Designing a minibinder for FlgN

The target is the flagellar biosynthesis protein FlgN from Pseudomonadota.

Target sequence: MQILELMKEANTLLQQILEATLQERSYLRARNLDAFAQCVDQKELLIHSLETNHDTRSNWVKSRGNEFSRSGFLAAIADLKDKAVIEQELSAMESLLGECKRQTDINNTVVGRTLSVTTKYLDILKGHQQDKQVYSPSGKATHHAASHVLGKA

Starting binder sequence: MRFEERFERFKKNFKIFFKIIKRRIKKNNSGNKKRSIKYAKKAIRAFKIFMKLFRQFYRLEKIIDDWEDDDEEEEDDD

Backbone model:
Amino acid sequence: MQILELMKEANTLLQQILEATLQERSYLRARNLDAFAQCVDQKELLIHSLETNHDTRSNWVKSRGNEFSRSGFLAAIADLKDKAVIEQELSAMESLLGECKRQTDINNTVVGRTLSVTTKYLDILKGHQQDKQVYSPSGKATHHAASHVLGKA
Amino acid sequence: MRFEERFERFKKNFKIFFKIIKRRIKKNNSGNKKRSIKYAKKAIRAFKIFMKLFRQFYRLEKIIDDWEDDDEEEEDDD
């Protein structure tokens, strides 16, 4: 496969990973664990394909006598007719990689926070106490609770 | 918070959660035991899915790190 085709393949895979990452977040918000799990499994295949593509690109750069890095890649394509188009694909790849990492980190943060809250909730229930501060991080949830306090009369 | 710290915290919190569930299963009568087993199954499934997600972030970060130049000094990492 030509280096330009490898770059285009990488960008297609990254676009698909990004779309799957955003879809994961939607299912997480909907509390649909089955659909979330399917998205994670689909992403597993896409990331594996990206890793294979990454290895192939690394070997290509090294076969041209360069170390695999951004600067080594630019040196490896310096004499190619397609240099300008490859540089366009490189710029897109760098942007997509950063966005995929950022969006995946957001999902990991949400998941990590959710599990931590669940652990603390179980500790509170074991102690026969409810800590409403754990369950109500916003003032709008407090608004609902306040209306029922007044209803005691 | 850095990814490695979040990942270690996630593992620690799951360990605590699983320990609590195991204790509830040991102490329960038949009704509470069935509910505790149901929670344990859900928690284990969720943990496995979330571990895949955390590993996926690491795999993407590794691709980015391999791509970026290593000429910058990283010895003063505090």

All structures here, and all verdicts on whether an edit helps or hinders binding, are computed rather than measured.

What happens when Y39L, L53S and I63M are made in the binder's second helix? The mutant is predicted to be neutral, so the starting design remains the parent, the best so far on which edits are made. Position 39 makes no steady contact either way. Leu53 lies against the target's Asn107 and Asn108, whereas Ser53 hydrogen-bonds to Asn108, plausibly a fair exchange at a polar spot. Met63 keeps most of the isoleucine's neighbours but loses the target's Leu97.

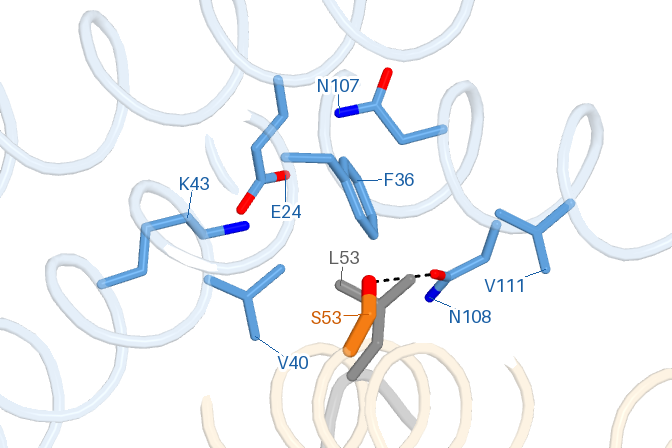
L53S near the target's Asn107 and Asn108, with the old side chain gray, the new one orange and target residues blue. The close-ups each come from a single predicted structure, whose polar contacts are dashed; the text goes by what most predictions agree on, which may be fewer bonds.

How do A40L, A46L and W67F, in the same helix, fare? This mutant is predicted to bind better and becomes the parent. Neither alanine had a steady contact, but Leu40 reaches the target's Leu122, and Leu46 meets its Leu33, Thr114 and Leu115. Phe67 gives up the tryptophan's contact with the target's Met93 and hydrogen bond to Glu94, while staying beside Phe68, Phe73 and Leu90. Burying more hydrophobic surface may explain the gain, though the binder also shifts and no edit is isolated.

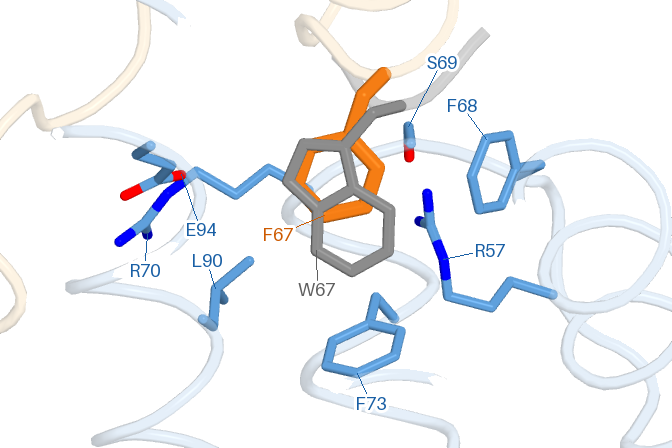
W67F among the target's Phe68, Arg70, Phe73, Leu90 and Glu94.

What about F50Q, L53D and F54L, midway along the second helix? They are expected to reduce affinity. Gln50 hydrogen-bonds to the target's Asn108 but loses the ring's contact with Gly112, and position 54 only grazes Asn108 either way. Asp53 leaves the target's Phe36 and Val111, forming a salt bridge with Lys43 but approaching the negative Glu24. That repulsion and the lost packing may contribute, and the binder moves.

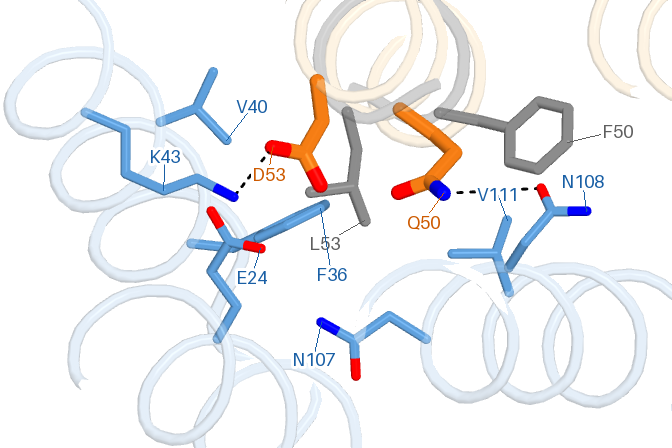
L53D and F50Q with the target's Glu24, Phe36, Lys43, Asn108 and Val111.

Does pairing I63M with R6F, in the first helix, change anything? The pair is predicted to be neutral and is not kept. Arg6 has no steady contact in this parent, and Phe6 only brushes the target's His148. Met63 again loses the target's Leu97 but holds Leu50, Glu51 and His54, while the binder's Leu60 picks up Leu97, perhaps compensating.

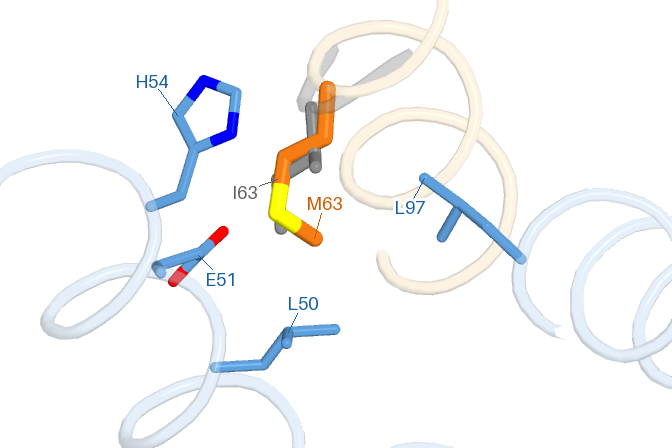
I63M beside the target's Leu50, Glu51, His54 and Leu97.

And if R6F comes with N32E, in the second helix? The mutant is predicted to bind worse. Neither position holds the target steadily before or after, so their contacts do not explain this. The binder does shift, with its Phe14 losing the target's Leu115 and its Phe17 losing Thr119 and Asp123.

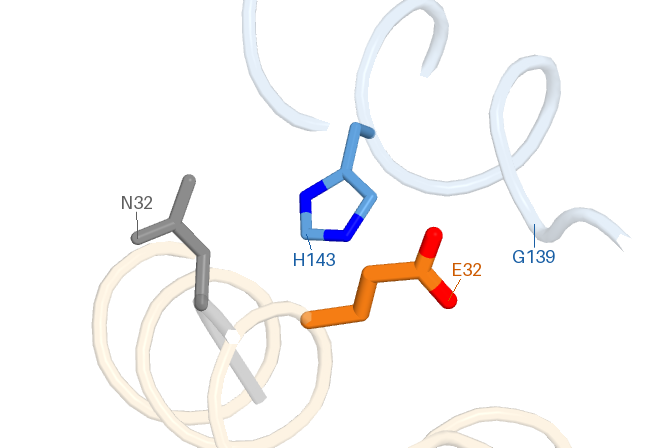
N32E with the target's Gly139 and His143, the old binder laid onto the new pose.

How does the second helix take L46F and I63V? These edits are predicted to be deleterious. Phe46 leaves the leucine's place among the target's Leu33, Thr114 and Leu115 and meets Leu150 instead, while the shorter Val63 loses Glu51 and Leu97. The binder shifts, possibly because a rigid ring fits poorly where leucine sat.

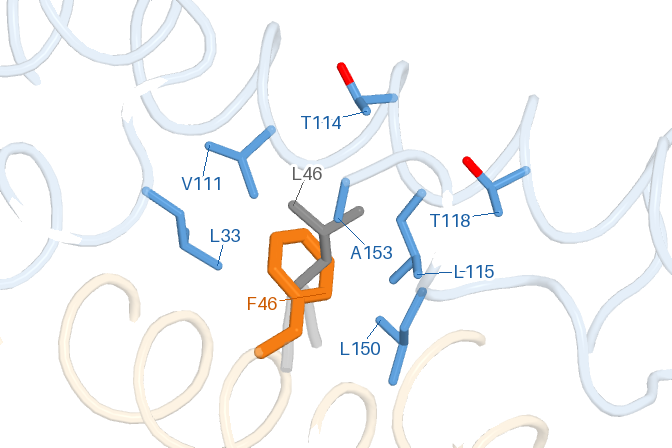
L46F with the target's Leu33, Thr114, Leu115 and Leu150.

What follows from Y39L, Q56A and L60V in that helix? Predicted binding is far worse. Tyr39 rests on the target's Thr118, Tyr121 and Leu122, but Leu39 only skims Leu122. Ala56 cannot make the glutamine's hydrogen bonds to the target's Glu44 and Val40 backbone, and Val60 trades Cys100 for Ile47. The lost bonds are a plausible cause, though the binder also moves and its Leu40 leaves the target's Leu122.

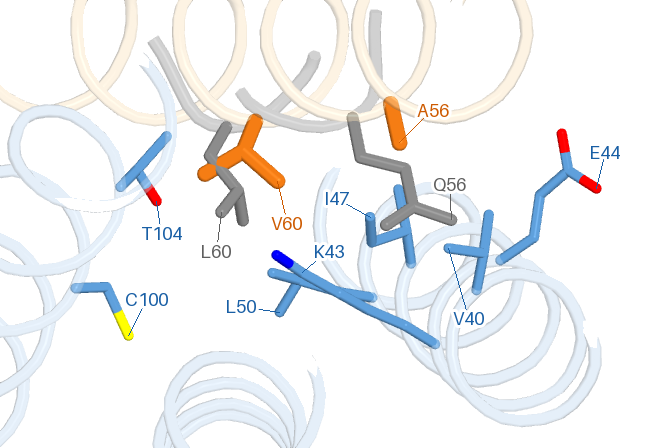
Q56A and L60V near the target's Val40, Glu44, Ile47 and Cys100.

Where do F47V and I63W, also in the second helix, lead? They are expected to reduce affinity sharply. Val47 keeps little of the phenylalanine's contact with the target's Leu115. Trp63 retains the target's His54 and Leu97 but swaps Leu50 and Glu51 for Arg57 and Met93. Its bulk may help displace the binder, whose first helix loses contacts too.

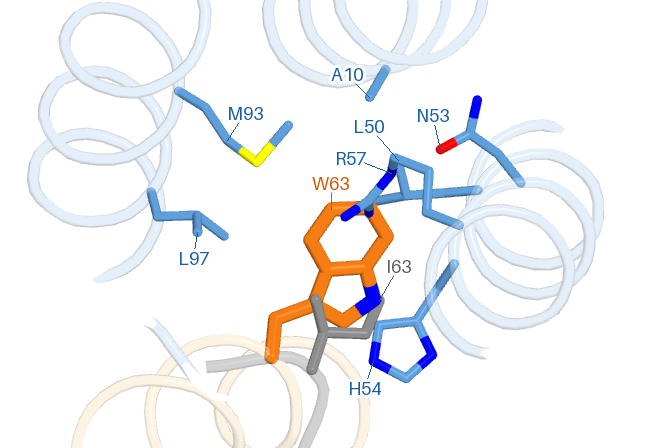
I63W among the target's Leu50, His54, Arg57, Met93 and Leu97.

What if R6F and L53S join N28S, in the loop between the helices? This mutant is predicted to bind worse. Phe6 finds the target's Gly112, Ser28 loses a faint contact with Lys126, and Ser53 exchanges the leucine's packing for light contacts with Phe36 and Val40. Unlike before, the serine makes no hydrogen bond. The binder also shifts, detaching its Phe14 and Phe17 from several partners, so the cause is uncertain.

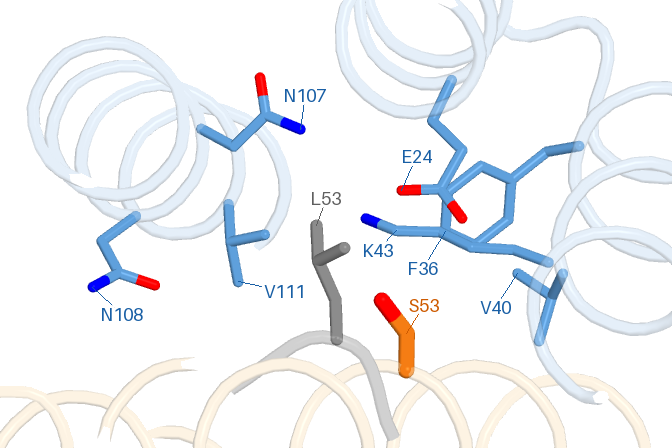
L53S with the target's Phe36, Val40, Asn107, Asn108 and Val111.

How do Y39A and F50K in the second helix compare with the parent? They are expected to enhance affinity, and both are carried forward. Ala39 loses the target's Thr118 but still meets Tyr121 and Leu122. Lys50 gives up the ring's contact with the target's Val111, stays against Gly112 and hydrogen-bonds to both the side chain and backbone of Asn108. A long, flexible chain with a polar tip seems suited to this partly polar surface, although either edit could contribute.

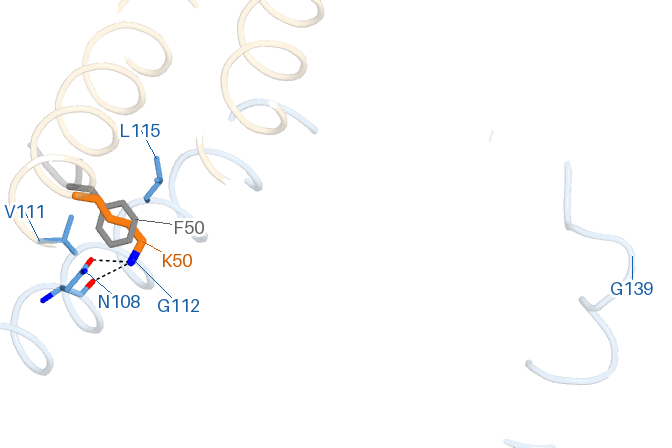
F50K beside the target's Asn108, Val111 and Gly112.

What does L53S do alongside S36A, earlier in the same helix? The predicted effect is neutral, and the parent stays. Ser53 replaces the leucine's contacts with the target's Val40, Asn107, Asn108 and Val111 with glancing ones at Thr104 and Asn108. Ser36 only brushed the target's Leu122 and Leu125, whereas Ala36 settles against Leu125 and Lys126, which may offset the loss.

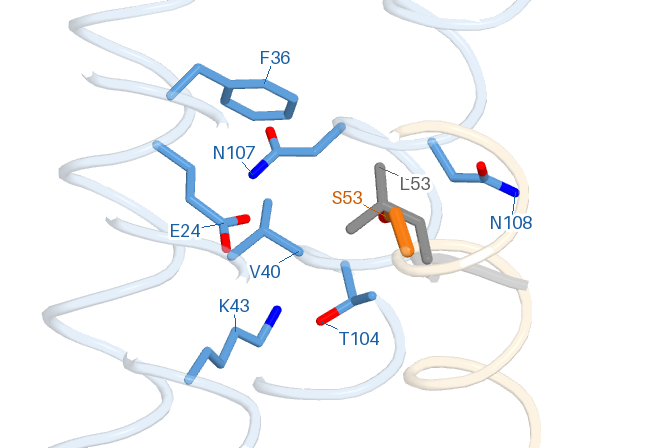
L53S near the target's Val40, Thr104, Asn107 and Asn108.

How about L46N and F57D, both in the second helix? The mutant is predicted to bind worse. Asn46 keeps the target's Leu115 but loses Leu33 and Thr114, as might be expected of a polar group on a largely hydrophobic patch. Phe57 lay across the target's Lys101 and Asp105; Asp57 forms a salt bridge with the first but brings a like charge near the second. The binder shifts as well.

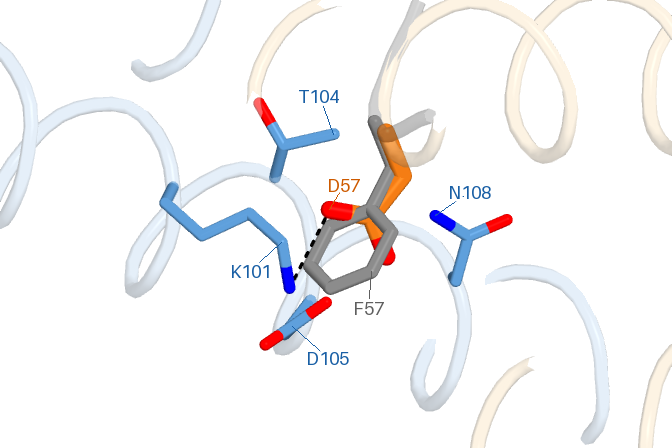
F57D with the target's Lys101, Thr104 and Asp105.

What comes of N32E and K50Q in the second helix, with D78V at the binder's tail? The combination is predicted to be deleterious. Position 78 has no steady contact either way, and Glu32 loosens the asparagine's hold on the target's Leu125. Gln50 keeps the hydrogen bond to the backbone of the target's Asn108, loses the one to its side chain and trades Gly112 for Val111. Glutamine may therefore be an incomplete substitute for lysine.

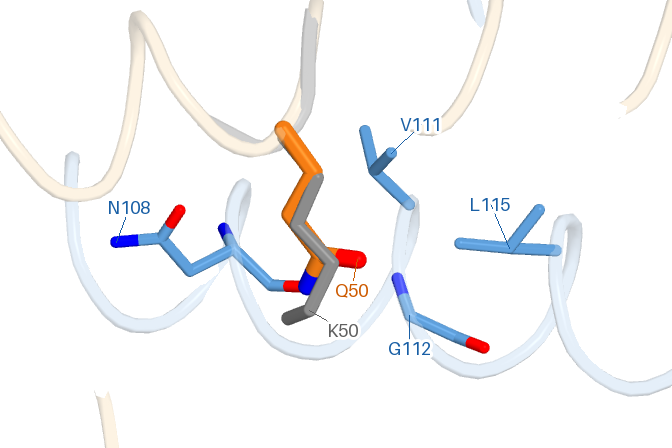
K50Q near the target's Asn108, Val111 and Gly112.

How does the first helix respond to R6F and F17H? Affinity is expected to fall. Position 6 has no steady contact with either side chain. Phe17 rests on the target's Thr119 and Leu122, and the smaller, more polar His17 holds neither, making it the likelier cause.

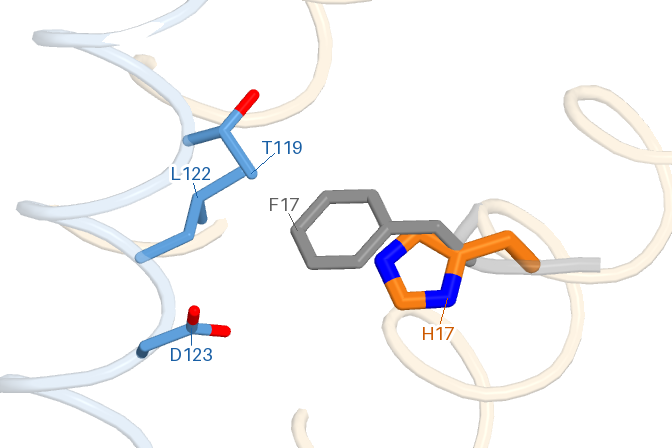
F17H beside the target's Thr119, Leu122 and Asp123.

What is the effect of N32I, I49M and Q56H along the second helix? They are predicted to bind worse than the parent's residues. Ile32 still touches the target's Leu125, and Met49 adds Leu33 to the isoleucine's Phe36 and Ala37. His56 keeps a hydrogen bond to the target's Glu44 but loses the glutamine's bonds to Lys43 and the Val40 backbone. A rigid ring may be unable to reproduce that network.

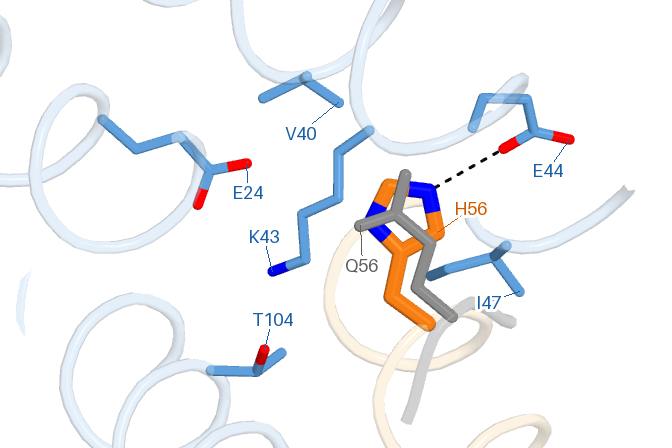
Q56H among the target's Val40, Lys43, Glu44 and Ile47.

What if F17D in the first helix accompanies L53V and Q56I in the second? The mutant is predicted to bind far worse. Asp17 trades packing against the target's Thr119 and Leu122 for a salt bridge with Lys126. Val53 gains the target's Phe36 but loses Asn107 and Val111. Ile56 stays beside the target's Lys43, Glu44 and Ile47 but cannot hydrogen-bond through its side chain. The new salt bridge apparently cannot repay these losses.

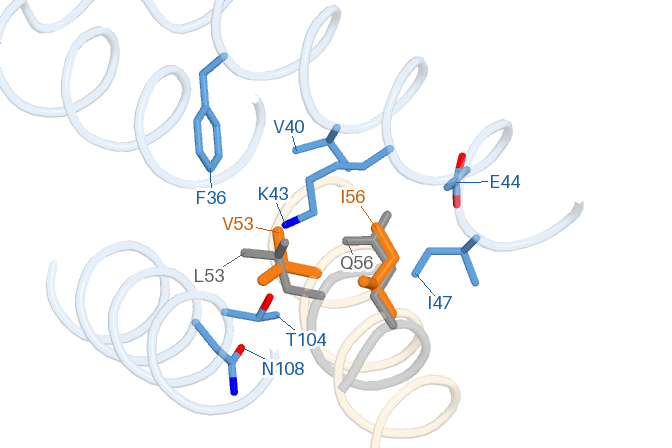
L53V and Q56I with the target's Phe36, Val40, Lys43, Glu44 and Ile47.

How do N32T, A39V and A43L fare, early in the second helix? They are predicted to be deleterious. Thr32 loses the target's Leu125, Val39 keeps the alanine's Tyr121 and Leu122, and Leu43 adds Thr119 to Thr118. Elsewhere, the binder's Phe14 and Leu53 lose the target's Leu115 and Val111 respectively. Crowding is possible, but the contacts offer no clear explanation.

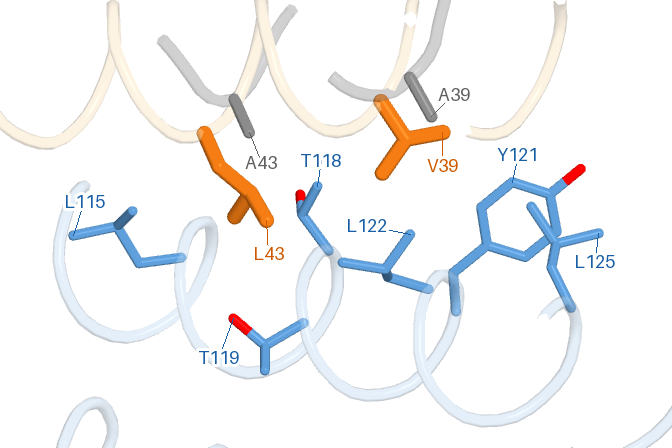
A39V and A43L against the target's Thr118, Thr119, Tyr121 and Leu122.

And F47W, K50M and I64L, further along that helix? These are expected to reduce affinity. Trp47, like the phenylalanine, only grazes the target's Leu115, and Leu64 keeps Leu97 but loses Lys101. Met50 lies against the target's Val111 and Gly112 without the lysine's hydrogen bonds to Asn108, again suggesting that the polar tip matters.

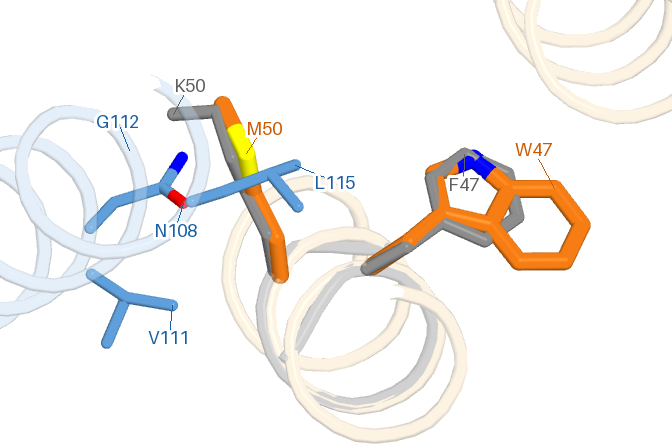
K50M and F47W near the target's Asn108, Val111, Gly112 and Leu115.

The best design overall carries Y39A, A40L, A46L, F50K and W67F, and is predicted to bind far better than the starting design.

Final binder sequence: MRFEERFERFKKNFKIFFKIIKRRIKKNNSGNKKRSIKALKKAIRLFKIKMKLFRQFYRLEKIIDDFEDDDEEEEDDD

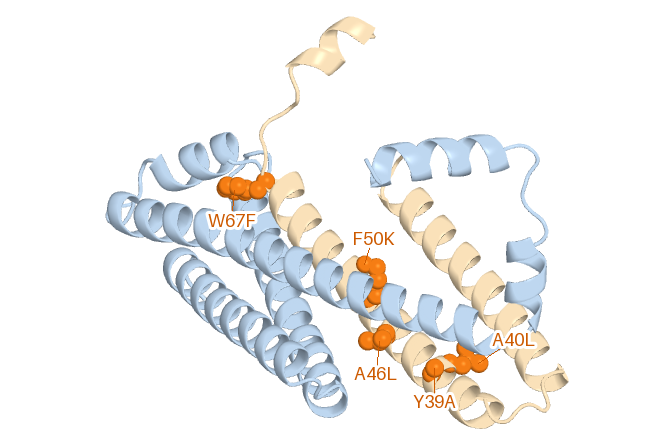
The whole final complex, with the target pale blue, the binder pale orange and the side chains that differ from the start as orange spheres.

The predictions favor a long binder helix with hydrophobic side chains matched to the available space: Leu40 against the target's Leu122, Leu46 among its Leu33, Thr114 and Leu115, isoleucine or methionine at 63 by its Leu50 and His54, and Phe67 by its Phe68, Phe73 and Leu90. Alanine suffices at binder position 39. From the first helix, Phe14 and Phe17 cover the target's Leu115, Thr119 and Leu122. Between these patches, the predictions favor flexible hydrogen-bonding side chains, with Lys50 reaching the target's Asn108 and Gln56 reaching its Lys43, Glu44 and Val40 backbone. Binder position 53 holds leucine, though serine is sometimes tolerated.

Because the edits came in groups, the cautions are inferences. The predictions argue against polar replacements at binder positions 17 and 46, a ring at 46, tryptophan at 63 and giving up the hydrogen bonds at 50 or 56. They also disfavor aspartate at 53 or 57, where a salt bridge comes with a nearby like charge on the target.